# Antibody Fv substitutions against the DNA/RNA-binding protein Alba

Target, Alba: MAEETTEKGTAKEKRRNDENTIFVGNKPPMSYVLAIVTQFNTSGSDEVVIKARGRAISRAVDAAEITRNRFVTDADVKNINISTESMTNEEGRTSNVSSIEICLTTKKKGK

Starting Fv, with VH and VL each numbered sequentially: VH: EVTLKESGPALVKPTQTLTLTCTFSEFSLSDWGIGVGWIRQPPGKALEWLANIDYDDKKYYNPSLKNRLTISKDTSKNQVVLTMTNMDPVDTATYYCARLEDYDFDVWGQGTMVTVSS VL: DIQMTQSPSSLSASVGDRVTITCLASEDIYKYLAWYQQKPGKAPKLLIYAASTLQSGVPSRFSGSGSGTDYTLTISSLQPEDFATYYCQQGFYVSITFGGGTKVEIK

Computed backbone of the complex, before any changes:
């Protein structure tokens, strides 16, 4: 019923992962596996994008593989993009860093 | 060692605008997945989240205060600024800035006490 | 807005006691839950994130558990330095909310 019409925020209440992108930082890979699995379970999306740069790239690959092999076993890698980004450190100096974007999908072939 | 420090006035009169600056070191808001948030705590009361700003300039505000709050960053200065309009004595609190990694605050500033009084 | 209900609001315990603090979310938060410790006059300190993962440098006597709406912080053998106020915090929604706090006092 309309008792929780404050639930009108349900369609407009913004969740942290509404944009289907998980940015991998310095936490252990399992923290990002949680985020990826939750994204698949709660958003209705059949795609999740995992982004990382520098040393976080290895953790992003780990998180993607743990997810695919243990938690969302119908997920496949749709694509992987790599690039170079310019970054300014805390002292204002600029350096180049590698980045990765991994797209996981549960969408079946031909769909 | 990652540090954050709050600066701003200790005393504000009712209706005035509060401006607080968070200056941090040993990390940058150009780092992916990193942000800074503001949290306040009235004397003897619970923590209350105010606002976050992340590395790609996305901003999030406490819905009950969103019309009074503005958060911004200057990545080259390692600073985040919070502005809160129309201050009232009930806004008397300690104001903290903290590093946001994902959704949790892993390093906090020492806090700055702001008193709102005639 | 997600309400976080913490209980008890305060408790008294002795060194060596097992202490349990609960945090109830008004909706499922999918383990996007953190626990903080705050001593008087000090800033909060992150203890646990992702409901059960200890932050680096946090003693193993602290543990977190739970899923869905029900979460628990446990201190297996209370030490003198553990007398503090503890807060839970959800981060599943962009509108972050904290629990009301639990003050742990020496008996």
């Amino acid at each position: 019923m309309a008792e929780e019409t404050t639930e009108k925020g349900t369609a407009k209440e913004k969740r942290r992962n509404d944009e289907n992108t998980i940015f991998v930082g310095n936490k252990p890979p399992m923290s990002y596996v949680l985020a990826i699995v939750t994204q698949f379970n709660t958003s209705g999306s059949d795609e999740v994008v995992i982004k990382a740069r520098g040393r976080a790239i290895s953790r992003a690959v780990d998180a993607a593989e743990i997810t695919r092999n243990r938690f969302v076993t119908d997920a496949d890698v749709k694509n992987i993009n790599i690039s170079t980004e310019s970054m300014t450190n805390e002292e204002g100096r600029t350096s180049n860093v590698s980045s990765i974007e991994i797209c996981l999908t549960t969408k079946k072939k031909g769909k | 060692e990652v540090t954050l420090k709050e600066s701003g006035p200790a005393l504000v009169k009712p209706t005035q605008t509060l401006t607080l600056t968070c200056t941090f070191s040993e990390f940058s808001l150009s780092d992916w997945g990193i942000g800074v948030g503001w949290i306040r705590q009235p004397p003897g009361k619970a923590l209350e989240w105010l606002a976050n700003i992340d590395y790609d300039d996305k901003k999030y505000y406490n819905p009950s205060l969103k019309n009074r709050l503005t958060i911004s960053k200057d990545t080259s200065k390692n600073q985040v600024v919070l502005t809160m309009t129309n201050m009232d004595p009930v806004d008397t609190a300690t104001y903290y800035c903290a590093r946001l990694e994902d959704y949790d605050f892993d390093v906090w500033g020492q806090g700055t006490m702001v008193t709102v009084s005639s | 807005d997600i309400q976080m209900t913490q209980s008890p609001s305060s408790l008294s315990a002795s060194v060596g006691d097992r202490v349990t603090i609960t945090c109830l979310a008004s909706e499922d938060i999918y383990k996007y839950l953190a626990w903080y410790q705050q001593k008087p006059g000090k800033a909060p300190k992150l203890l646990i994130y992702a409901a059960s993962t200890l932050q680096s440098g946090v003693p193993s006597r602290f543990s977190g558990s739970g899923s869905g709406t029900d979460y628990t912080l446990t201190i297996s053998s209370l030490q003198p330095e553990d007398f503090a106020t503890y807060y839970c915090q959800q981060g599943f929604y962009v509108s972050i909310t904290f629990g009301g706090g639990t003050k742990v006092e020496i008996k």

Every structure and outcome here is a computational prediction, not a laboratory measurement.

## VL p.Lys31Asp

With VL p.Lys31Asp, predicted affinity for the target falls far below that of the starting design. Lys31, in CDR-L1, rests against target Leu34, probably through the hydrocarbon part of its side chain. Aspartate is shorter and oppositely charged. The variant cannot be placed reliably on Alba, so it is unclear which difference matters. The starting design remains the current lead.

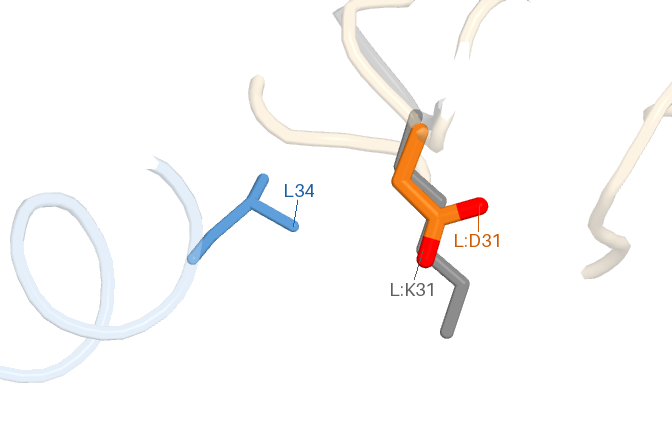
VL p.Lys31Asp beside target Leu34, with the old side chain in gray, the new one in orange and the target in blue. Each close-up shows one of several predicted models, with close polar atoms joined by dashes; the text counts only contacts that most of the models share.

## VH p.Glu101Asp/VL p.Phe92Thr

Following VH p.Glu101Asp/VL p.Phe92Thr, the Fv is expected to bind far less tightly than the current lead. Glu101, in CDR-H3, hydrogen-bonds to the backbone of target Asn26 and lies along target Lys27. Phe92, in CDR-L3, touches target Arg15, Thr38 and Thr42 and pairs its backbone with that of Arg16. Aspartate shortens the reach and threonine removes the ring, but no dependable complex emerges to separate their effects. Neither is kept.

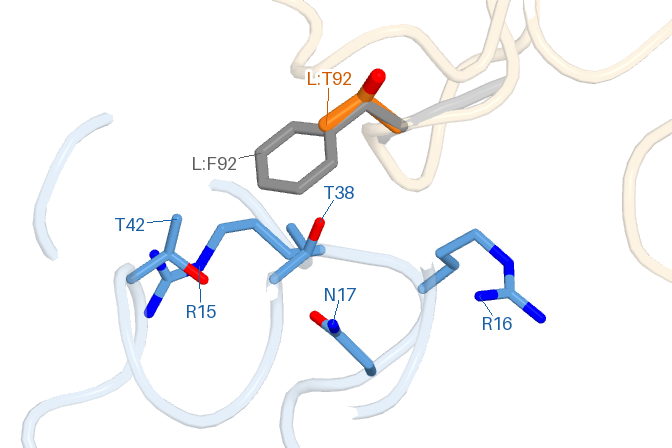
VL p.Phe92Thr, overlaid on the earlier pose, with target Arg15, Arg16, Thr38 and Thr42.

## VH p.Tyr103Glu/VL p.Tyr49Gln

In our computational screen, VH p.Tyr103Glu/VL p.Tyr49Gln is predicted to weaken binding greatly. Tyr103, in CDR-H3, only grazes target Arg16 and Lys27, while VL framework Tyr49 lies against that lysine. An acid near basic residues might seem suitable, but the loss of aromatic surface may outweigh any attraction. The variant's pose is uncertain, and the pair is dropped.

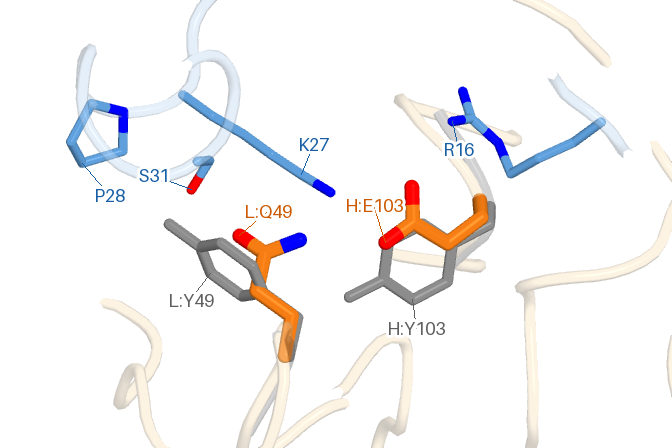
VH p.Tyr103Glu/VL p.Tyr49Gln, overlaid on the earlier pose, with target Arg16, Lys27, Pro28 and Ser31.

## VH p.Tyr55Trp

With VH p.Tyr55Trp, predicted affinity improves, and this design becomes the current lead. Both residues at this CDR-H2 position contact target Phe23, but the pose shifts. VH Asp56 and Lys58 gain salt bridges to target Arg16 and Asp18 respectively, and VH Glu101 gains a hydrogen bond to target Tyr32. VL Val94 releases target Lys14 and Arg16. The benefit could come from the larger ring or from this rearrangement.

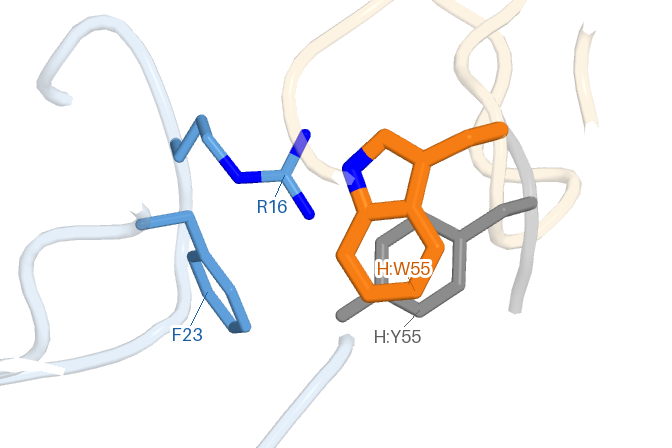
VH p.Tyr55Trp with target Arg16 and Phe23.

## VH p.Gly33Thr

Following VH p.Gly33Thr, the Fv is expected to bind more tightly. Gly33, in CDR-H1, makes no lasting contact, whereas threonine reaches target Phe23 and Gly25, plausibly filling space that glycine leaves empty. The gain comes even though VH Glu101 loses hydrogen bonds to target Tyr32 and the Lys27 backbone, and VL Val94 leaves target Arg15. Thr33 joins Trp55 in the current lead.

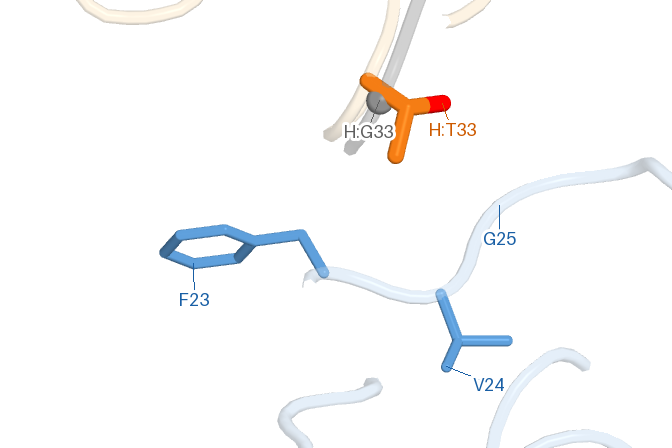
VH p.Gly33Thr with target Phe23, Val24 and Gly25.

## VH p.Trp32Ser

In our screen, VH p.Trp32Ser is predicted to weaken binding. Trp32, in CDR-H1, spreads across the target's strands at Phe23, Lys51, Ala52, Arg53 and Glu85. Its broad indole suits both an aromatic neighbor and the hydrocarbon stems of long charged side chains. Serine keeps no stable contact, which probably explains the decline. Trp32 stays.

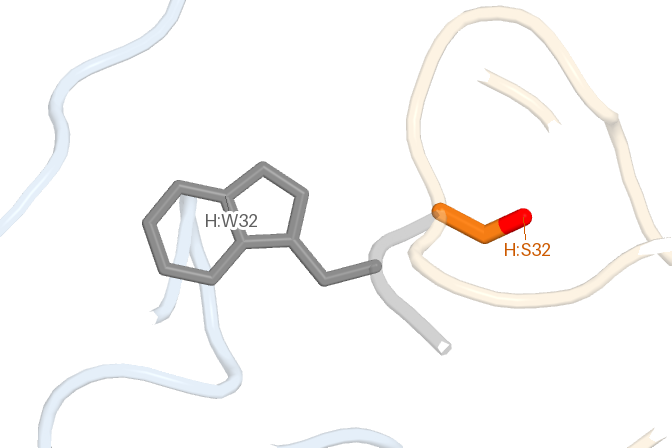
VH p.Trp32Ser, with the old binder overlaid on the new pose.

## VH p.Trp32Leu

With VH p.Trp32Leu, computed affinity worsens sharply. Leucine still touches target Phe23, Ala52 and Arg53 but misses Lys51 and Glu85. Elsewhere, VH Pro63 meets target Ala11, and target Arg15 gains a salt bridge with VH Asp102 and contact with VL Tyr32. Hydrophobicity alone seems insufficient here, although the contacts do not explain why leucine fares worse than serine. The current lead stands.

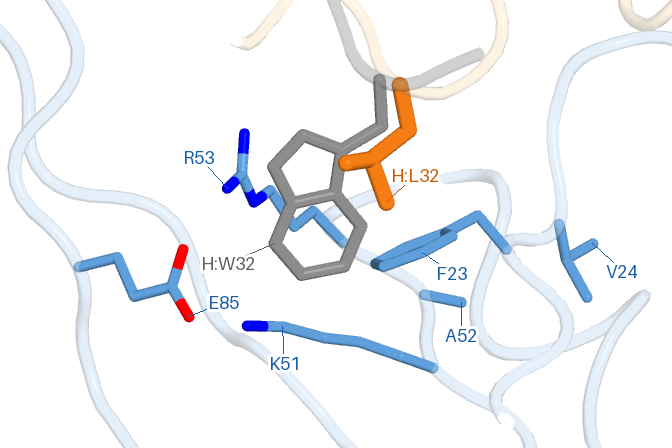
VH p.Trp32Leu with target Phe23, Lys51, Ala52, Arg53 and Glu85.

## VH p.Lys59His

Following VH p.Lys59His, the Fv is expected to bind about as tightly as the current lead. Neither residue at this CDR-H2 position engages Alba consistently, which fits the neutral result. The substitution is not carried forward.

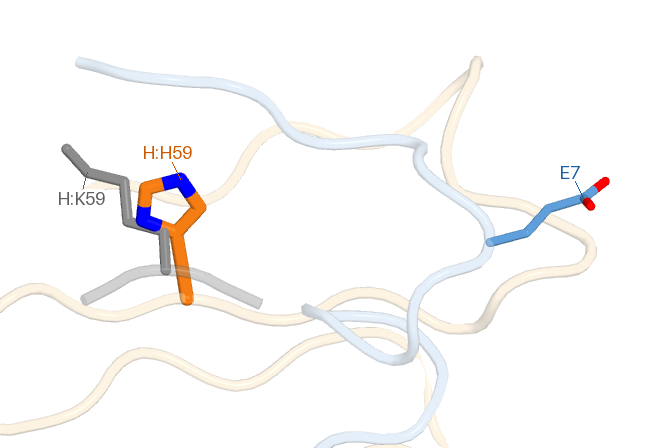
VH p.Lys59His with target Glu7.

## VH p.Trp32Leu/VL p.Tyr49Trp

Our screen predicts that VH p.Trp32Leu/VL p.Tyr49Trp weakens binding severely. The design takes the indole off the target's strands and enlarges the ring beside target Lys27, and it yields no trustworthy pose. Because VH Leu32 alone already causes a large drop, little can be concluded about VL Trp49. Both are set aside.

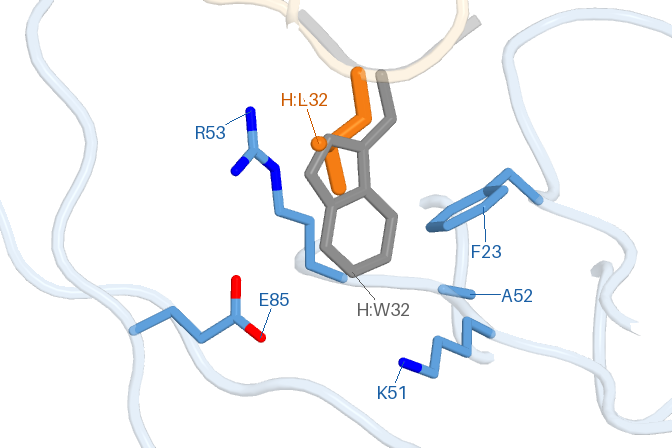
VH p.Trp32Leu, overlaid on the earlier pose, with target Phe23, Lys51, Ala52, Arg53 and Glu85.

## VH p.Lys58Val

With VH p.Lys58Val, predicted affinity drops steeply. Lys58, in CDR-H2, has no persistent contact in the current lead, and the variant's placement is unreliable, so the contacts leave this result unexplained. The lysine does pair with target Glu19 or Asp18 in earlier designs, suggesting that positive charge near this acidic stretch helps. Lys58 is retained.

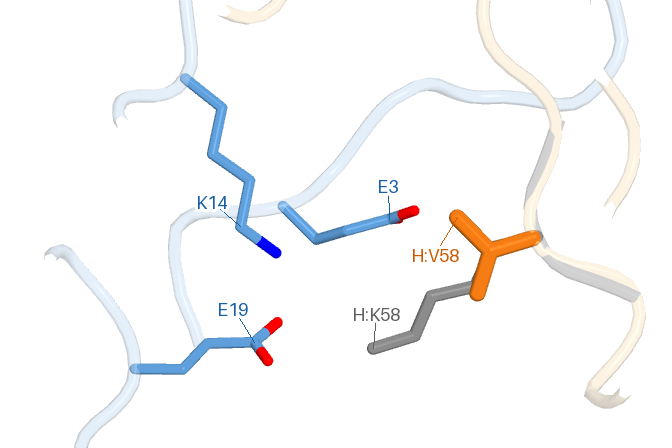
VH p.Lys58Val, overlaid on the earlier pose, with target Glu3, Lys14 and Glu19.

## VH p.Trp32Asp/p.Lys59Tyr

Following VH p.Trp32Asp/p.Lys59Tyr, modelled binding is much weaker. Asp32 forms a salt bridge with target Arg53 but gives up Phe23, Lys51, Ala52 and Glu85. Tyr59 newly touches target Glu4, Thr5 and Thr6. Given the other results at VH position 32, the missing indole is the likelier cause, though Tyr59 is not tested alone. Neither is adopted.

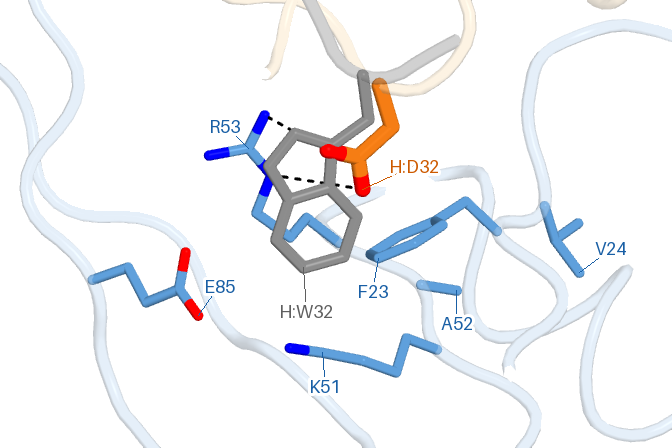
VH p.Trp32Asp with target Phe23, Lys51, Ala52, Arg53 and Glu85.

## VH p.Glu101Arg/VL p.Phe92Ile

In our screen, VH p.Glu101Arg/VL p.Phe92Ile is predicted to weaken binding greatly. Arginine removes the carboxylate that bonds to the target's Asn26 backbone and may repel target Lys27. Isoleucine removes the ring that, in the current lead, lies against target Arg15 and Asn17. Either could be responsible, and no credible complex is available to inspect. The current lead is unchanged.

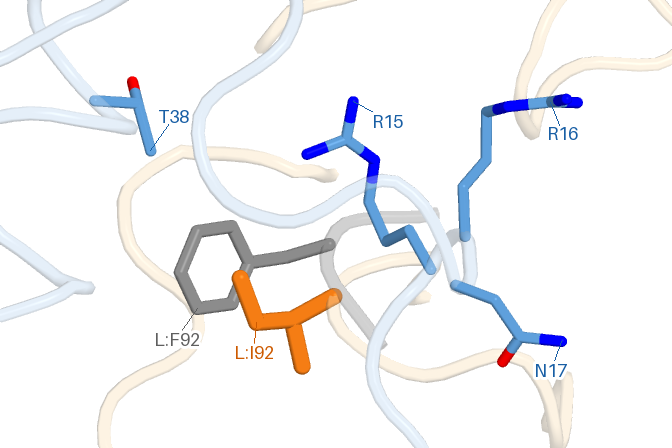
VL p.Phe92Ile with target Arg15, Arg16, Asn17 and Thr38.

## VH p.Trp55Phe/p.Leu100Lys

With VH p.Trp55Phe/p.Leu100Lys, predicted affinity rises, and both substitutions enter the current lead. Phe55 keeps the aromatic contact with target Phe23 using a smaller ring. At position 100, in CDR-H3, neither leucine nor lysine holds a target contact. The contacts therefore do not account for the gain, and neither substitution can be credited alone.

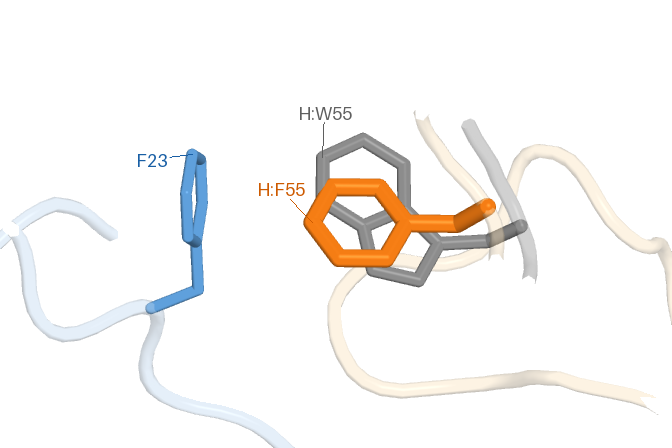
VH p.Trp55Phe with target Phe23.

## VL p.Tyr49Leu

Following VL p.Tyr49Leu, the Fv is expected to bind far less tightly. Tyrosine sits against target Lys27, whereas leucine only brushes Lys27 and Ser31. A flat aromatic face probably supports the lysine better than a shorter, branched side chain does. Tyr49 stays.

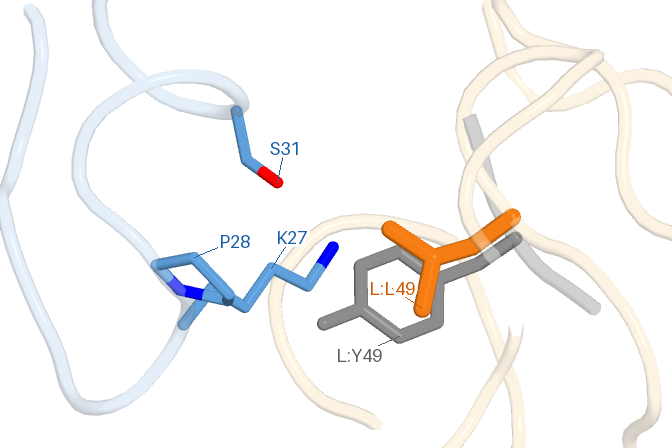
VL p.Tyr49Leu with target Lys27, Pro28 and Ser31.

## VL p.Tyr93Thr

Our screen predicts much weaker binding for VL p.Tyr93Thr. Tyr93, in CDR-L3, leans on target Arg15, while threonine touches target Glu13 instead and the pose moves. Aromatic rings pair well with arginine, so losing that contact is a plausible cause. The substitution is not kept.

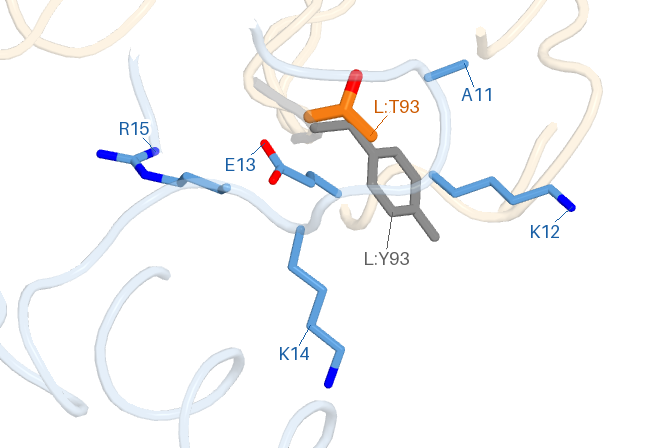
VL p.Tyr93Thr with target Ala11 through Arg15.

## VH p.Gly33Thr/p.Tyr55Phe/p.Leu100Lys

The best design overall carries these substitutions relative to the start, with VL unchanged. It is predicted to bind far better than the starting Fv, and its interface is modelled with confidence.

Final Fv: VH: EVTLKESGPALVKPTQTLTLTCTFSEFSLSDWTIGVGWIRQPPGKALEWLANIDFDDKKYYNPSLKNRLTISKDTSKNQVVLTMTNMDPVDTATYYCARKEDYDFDVWGQGTMVTVSS VL: DIQMTQSPSSLSASVGDRVTITCLASEDIYKYLAWYQQKPGKAPKLLIYAASTLQSGVPSRFSGSGSGTDYTLTISSLQPEDFATYYCQQGFYVSITFGGGTKVEIK

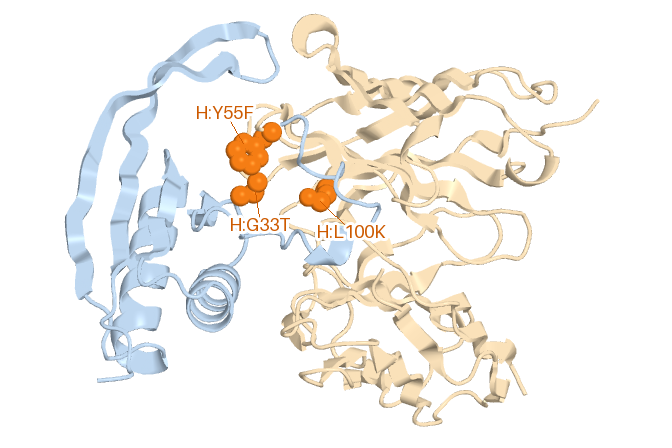
The final complex, with Alba in pale blue, the Fv in pale orange and side chains that differ from the start as orange spheres.

## What Alba wants from a binder

On the target's strands around Phe23, the predictions favor tryptophan at VH 32, threonine over glycine at VH 33, and a ring at VH 55. Only aromatics are tried at VH 55, and the best result pairs phenylalanine with VH Lys100.

Target Lys27 is held by the acidic VH Glu101 and Asp104 and the aromatic VL Tyr49. Target Arg15 meets the rings of VL Phe92 and Tyr93, while CDR-L3 backbone hydrogen bonds secure target Lys14 and Arg16. Single substitutions support both tyrosines, but Glu101 and Phe92 are only changed together, and Asp104 is untested.

The predictions also favor keeping VL Lys31 against target Leu34 and VH Lys58 near target Glu19. They argue against replacing VH Trp32, VL Tyr49 or VL Tyr93 with smaller, nonaromatic side chains, even when the variant gains a salt bridge or other contacts.